The target is SsrA-binding protein from Alphaproteobacteria: MAAKKPSAFKIAAENRKARYNYEIGETFEAGLMLTGTEVKSLRTGKATIAESYASVDREGEVFLVNATIPEYLEANRFNHAPKRPRKLLLHGREIAKLSQGVERQGMTIVPLKIYFNDRGRAKIEIALARGKQLHDKRETEKKRDWNKEKGRLLRDKH

The starting design is a helical minibinder of 87 residues: GFKEKIVEFFKKLKEISLKRRNKRQLELVVYMLDSVEHGDIDNIESLSLDFYEYMEYYEENYGKTPNGKEMLRIAKEMFEELKKQFQ

Predicted structure:
Amino acid sequence: MAAKKPSAFKIAAENRKARYNYEIGETFEAGLMLTGTEVKSLRTGKATIAESYASVDREGEVFLVNATIPEYLEANRFNHAPKRPRKLLLHGREIAKLSQGVERQGMTIVPLKIYFNDRGRAKIEIALARGKQLHDKRETEKKRDWNKEKGRLLRDKH
Amino acid sequence: GFKEKIVEFFKKLKEISLKRRNKRQLELVVYMLDSVEHGDIDNIESLSLDFYEYMEYYEENYGKTPNGKEMLRIAKEMFEELKKQFQ
């Protein structure tokens, strides 16, 4: 229906810290199985996915876990549980790649963003990623700084 | 009205999915029923886009078996009959 063409590709939630926490590999677009109250809540832009991840179960289905979509409080009698797991809709070959990355390469599946496409349907971008340790990043920067200072000190003495 | 007829449709499809022990179809139907009961779907054209997208998803991922093909046939036929009620 023509009346359902809002602004294309509206960001509903973004994992802005993903690149600080992970080395991002291959990305995938998935649909999300959401309830009506979850869809309405996502449009308010208050959902959070920074602490979430995707998991592949034994049956080969992929779920978004630990994402928070707040209750939609306007005049409703039914609401969703904010942190319920949500099934992701992916092609079978994409699920195989995700499962192999997790099982054989020790990767994590992290969400990057949730958005609405030009038909108003919620989509999520997920990625195979490897974790970065925060202290490792700080230690690497600290070690680099020390190496620069050590080189200067040695040069000054001789 | 619109909502009541659509809820009845998905409840019937849910019952068929349960009887056939088709877990994947049941999950999609429960999702679509939730969306109708509590959500944004308020016209037959928008519902049709969603319904056929989910049936295409089901066909690709689960619908190659004889049981899956029959579920698709039943679901599509029931939905076409439903659409006639809004023409």

The site on the target mixes nonpolar and charged side chains. M33 and L89 offer a hydrophobic surface, E59 and E61 carry negative charge, and K87, R119, R121 and K123 carry positive charge. Two loops lead into helices, one through L34 and T35 to G36, the other through L90 and H91 to G92. The binder meets this surface mainly with its second and third helices.

Every structure and outcome described here comes from computation, and none has been measured. Each mutant is built on the best design so far, called the template, and compared with it.

What does S46->P do in the binder's third helix, where the serine makes no steady contact with the target?

Result: A predicted loss. The mutant cannot be placed on the target with confidence. Proline lacks the backbone NH that a helix uses for hydrogen bonding, so it probably distorts a helix that carries much of the interface. S46 stays.

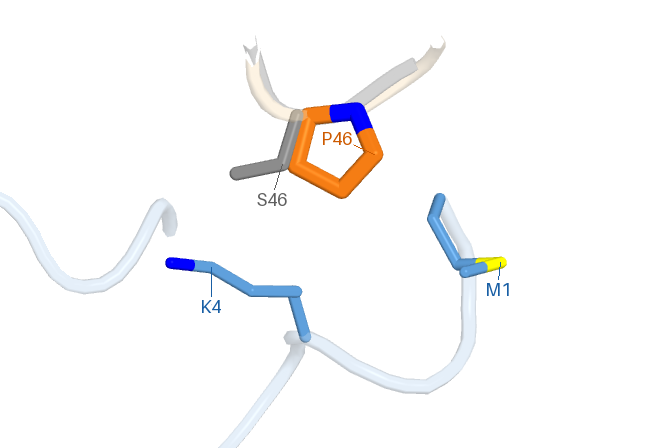
S46->P on the template's pose near target M1 and K4, with the old side chain gray, the new one orange and target residues blue. The close-ups each come from a single predicted structure, whose polar contacts are dashed; some don't hold up in repeat predictions, and the text doesn't count them.

Binder E45, one place earlier in that helix, also has no regular partner on the target. How does E45->T fare?

Result: It scores below the template and is set aside. No reliable binding pose emerges. Threonine branches close to the backbone and suits helices less well than glutamate, which may be part of the cost.

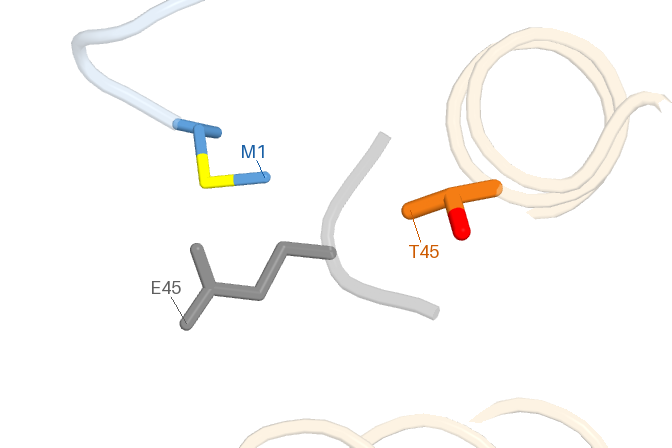
E45->T on the template's pose, with target M1.

Binder D40 lies in a loop without steady target contact, while D50 in the third helix rests against target R121 and forms a salt bridge with it. What follows from D40->L with D50->N?

Result: The pair comes out behind in the prediction, and both aspartates stay. The mutant's placement is uncertain. Removing the charge that pairs with R121 is a plausible cause, but the two substitutions cannot be judged separately.

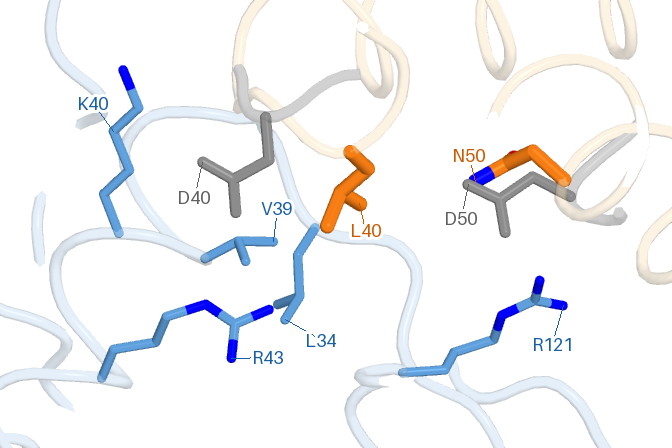
D40->L and D50->N on the template's pose, with target L34, V39, K40, R43 and R121.

Binder Y62, in the third helix, hydrogen bonds to target E61 and K87. What happens with Y62->E?

Result: The mutant scores below the template, so Y62 remains. The prediction settles on no convincing complex. Glutamate could attract K87, but it is shorter than tyrosine and brings negative charge toward E61, which probably repels it.

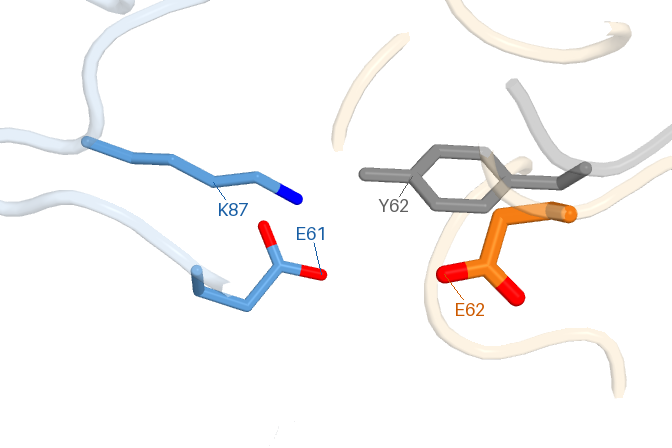
Y62->E beside target E61 and K87.

How does E45->W compare, putting a large aromatic ring where the binder's glutamate has no lasting target contact?

Result: A predicted loss, again without a dependable pose. Since threonine and tryptophan both fall behind, the glutamate itself may help the binder's fold or charge balance, though the contacts offer no explanation. The starting design is still the template.

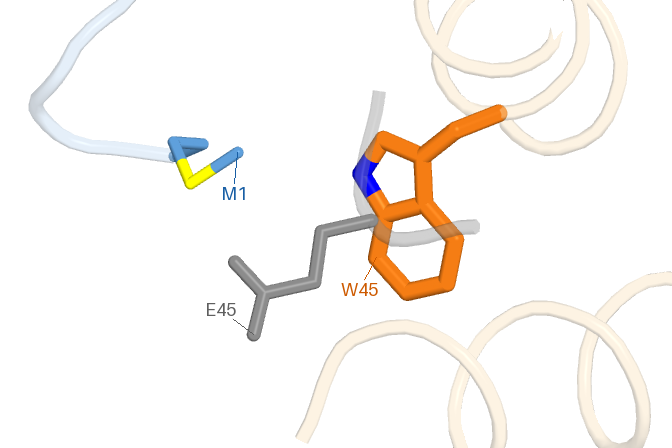
E45->W on the template's pose, with target M1.

Binder Y31 in the second helix lies against target M33, and binder E60 in the third touches and hydrogen bonds to target H91. What do Y31->W and E60->S do together?

Result: A large predicted gain, and this mutant becomes the template. W31 keeps the M33 contact, reaches target L89 and hydrogen bonds to the backbone of target L34. S60 still touches H91 and bonds to the backbone of target G92. The larger indole ring appears to cover more of the hydrophobic surface while offering its NH as a donor, and the short serine may fit well against the backbone. Either substitution, or both, could account for the gain.

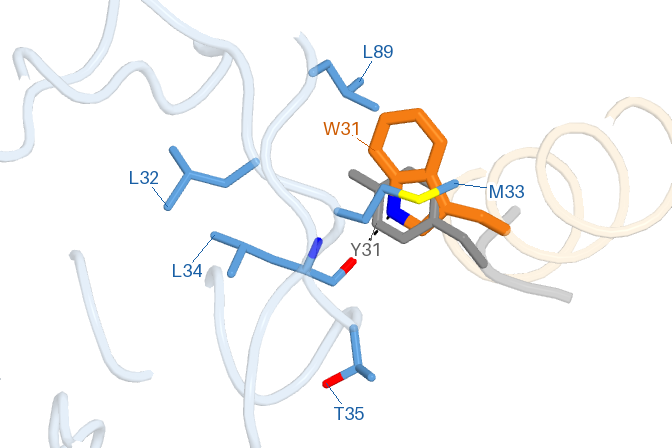
Y31->W among target L32, M33, L34, T35 and L89.

What is the effect of D40->I alone, at the binder loop position where aspartate has no steady partner?

Result: It comes out ahead in the prediction and is carried forward. I40 settles against target V39, and its backbone hydrogen bonds to target R121. Elsewhere, binder H38 gains contact with target G36, and binder Y62 picks up a bond to target K87. A nonpolar side chain probably suits V39 better than a carboxylate does. This also casts suspicion on D50->N in the earlier pair, although leucine need not behave like isoleucine.

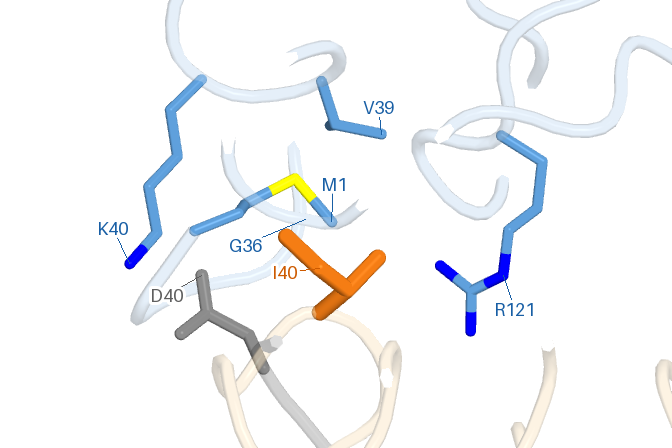
D40->I with target M1, G36, V39, K40 and R121.

Binder F79 belongs to the fourth helix and has no consistent contact with the target. How does F79->I score?

Result: Below the template, which keeps F79. The isoleucine does not engage the target either, yet contacts change elsewhere: binder R24 loses its salt bridge to target E59, for example, while binder Y54 gains contact with target M33. A smaller side chain may alter the binder's internal packing and so affect the interface indirectly.

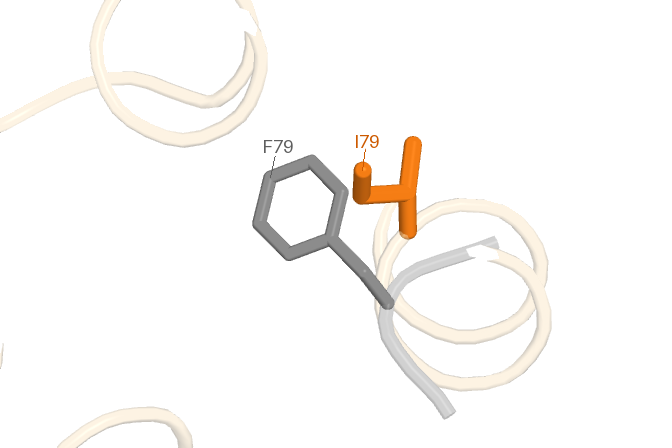
F79->I, with the old binder laid onto the new pose and no target residue close enough to draw.

Binder E56, in the third helix, only grazes target H91. What comes of shortening it with E56->D?

Result: The prediction is about level, and the template is unchanged. D56 grazes H91 just as lightly, while some contacts come and go elsewhere. With the charge preserved, side-chain length seems to matter little at this edge of the interface.

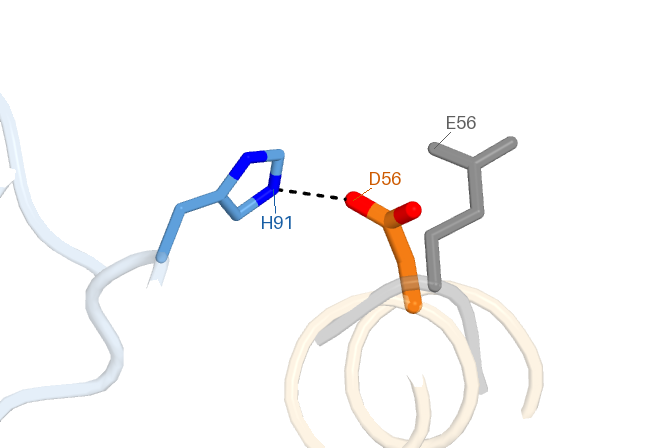
E56->D next to target H91.

Binder G39 sits in the loop after the second helix, without a steady target contact. What does G39->F do?

Result: A large predicted loss, so G39 stays. No trustworthy pose is found. Glycine can adopt backbone angles that strain other residues, and the turn may need that freedom or simply lack room for a ring.

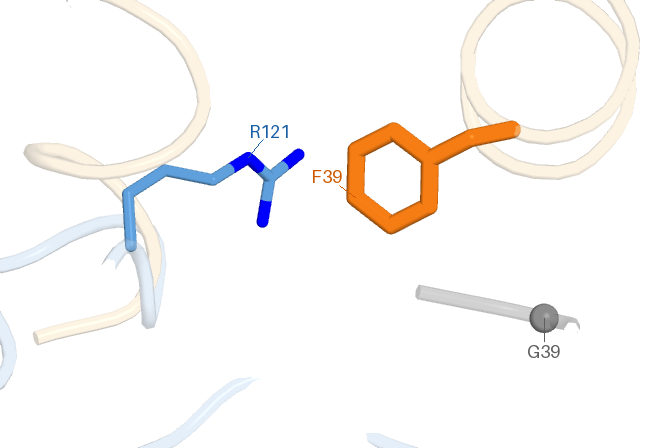
G39->F on the template's pose, with target R121.

What about G39->V together with Y62->H? The binder's glycine has no regular target partner, while its tyrosine leans on target E61 and hydrogen bonds to both E61 and K87.

Result: This mutant scores far below the template and is dropped. Its position on the target is unresolved. Valine may strain the turn, as suspected for phenylalanine, and histidine may be too short for tyrosine's bonds. Their shares of the loss are unknown.

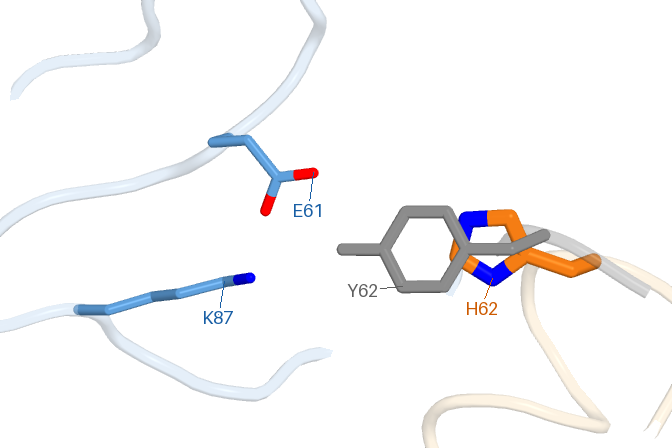
Y62->H beside target E61 and K87.

Binder D50 now forms salt bridges with target R119 and R121, and N61, further along the third helix, hydrogen bonds to the backbone of target L90 and G92. How do D50->N and N61->Q fare?

Result: They come out far behind in the prediction, and neither is kept. N50 makes a hydrogen bond to R121 in place of the salt bridges. Q61 holds the L90 bond and touches target I95, but loses the bond to G92. The whole pose shifts, and binder K23 loses its salt bridge to target E59. Both mutants containing D50->N fall behind, suggesting that the charge matters, though neither isolates it.

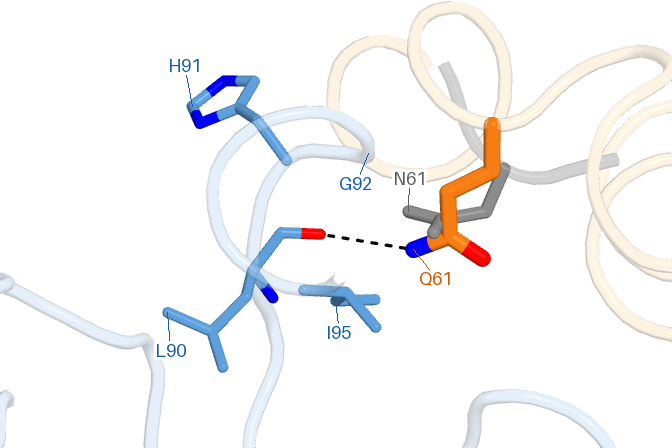
N61->Q with target L90, H91, G92 and I95.

Binder S35 in the second helix makes no steady target contact, and binder E56 just brushes target H91. What happens when S35->L is combined with E56->D?

Result: A predicted gain, and both substitutions enter the template. L35 rests against target T35, while D56 still only brushes H91. Binder D34, H38 and L49 gain contacts with target T35, T37 and R121 respectively, although the salt bridges to target R119 are lost. Because E56->D alone made little difference, leucine is the likely source of the gain, perhaps by filling space against T35 and favoring the helix.

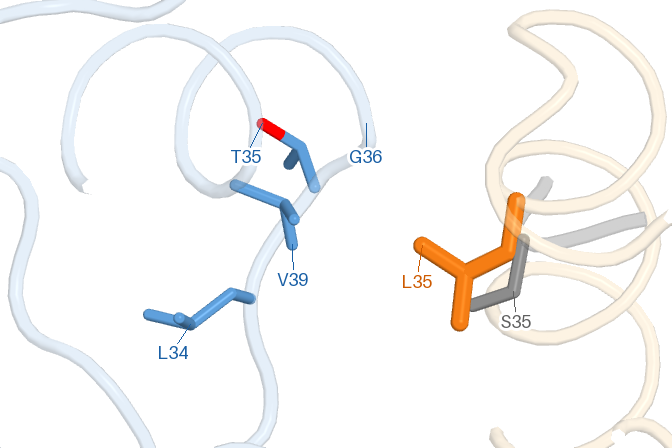
S35->L with target L34, T35, G36 and V39.

Binder W31 spans target M33 and L89 and bonds to the L34 backbone, whereas binder D56 hardly reaches target H91. Where do W31->Y and D56->T leave the design?

Result: Behind in the prediction, so W31 and D56 remain. Y31 retains only the M33 contact, binder L35 loses touch with target T35, and T56 stays at the fringe of H91. The smaller ring is the likelier cause, in keeping with the earlier gain on introducing tryptophan, but threonine could also weaken the third helix.

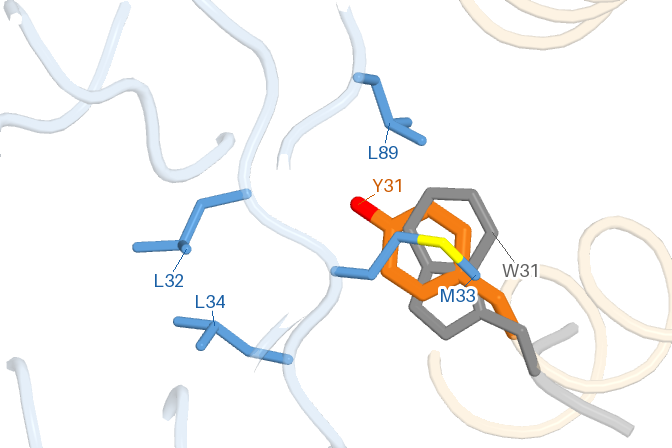
W31->Y with target L32, M33, L34 and L89.

Binder H38 ends the second helix, touching target G36 and T37 and using its backbone to bond to target K40. Binder P66, in the fourth helix, has no steady target contact. What do H38->N and P66->E change?

Result: The mutant scores about the same as the template and is not adopted. N38 keeps the G36 contact and the backbone bond but lets go of T37, and E66 finds no target partner. A bond made by the backbone needs no particular side chain, which may explain the tolerance at position 38.

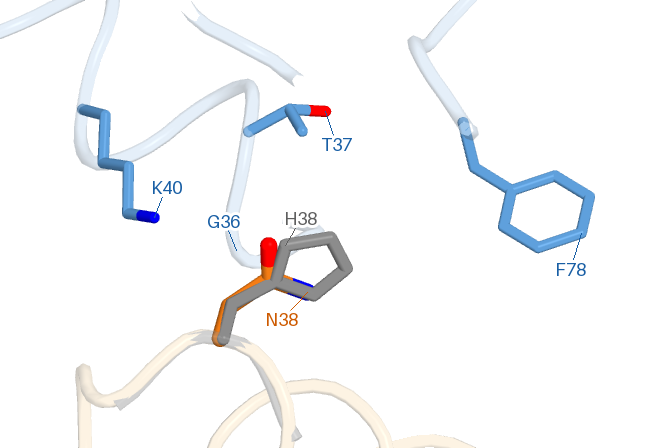
H38->N with target G36, T37, K40 and F78.

The best design of the series carries Y31->W, S35->L, D40->I, E56->D and E60->S. It scores far above the start, and its interface is predicted with confidence.

Its sequence is: GFKEKIVEFFKKLKEISLKRRNKRQLELVVWMLDLVEHGIIDNIESLSLDFYEYMDYYESNYGKTPNGKEMLRIAKEMFEELKKQFQ

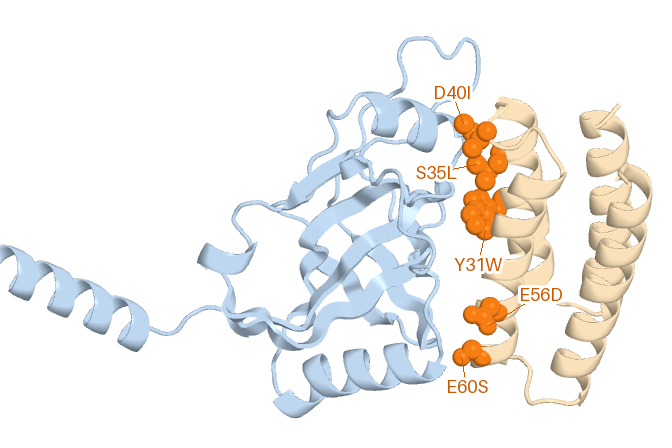
The final complex, with the target pale blue, the binder pale orange and the side chains that differ from the start as orange spheres.

Against this target, the predictions favor aromatic cover for M33 and L89. In the binder this comes from Y54, Y57 and a tryptophan at 31, which also bonds to the target's backbone. They favor extending that contact with aliphatic side chains: leucine at 35 against target T35, and isoleucine at 40 against target G36, V39 and K40.

Around this nonpolar center, the favored design matches charges. Binder K23 and R24 meet target E59, with R24 also reaching E61, while binder E27, D50 and E53 pair with target K87, R121 and K123 respectively. Of these binder positions only 50 is varied, so the rest are supported by modelled contacts alone. Short polar residues at binder positions 60 and 61 bond to the target backbone at G92 and L90, and tyrosine at 62 bonds to target E61.

Binder positions 38, 56 and 66 appear to allow some variation. The predictions argue against proline within the third helix, a bulky replacement for G39, glutamate at 62 and, less certainly, removing the charge at 50. They also favor keeping E45 and F79, which may support the binder's shape without steadily touching the target.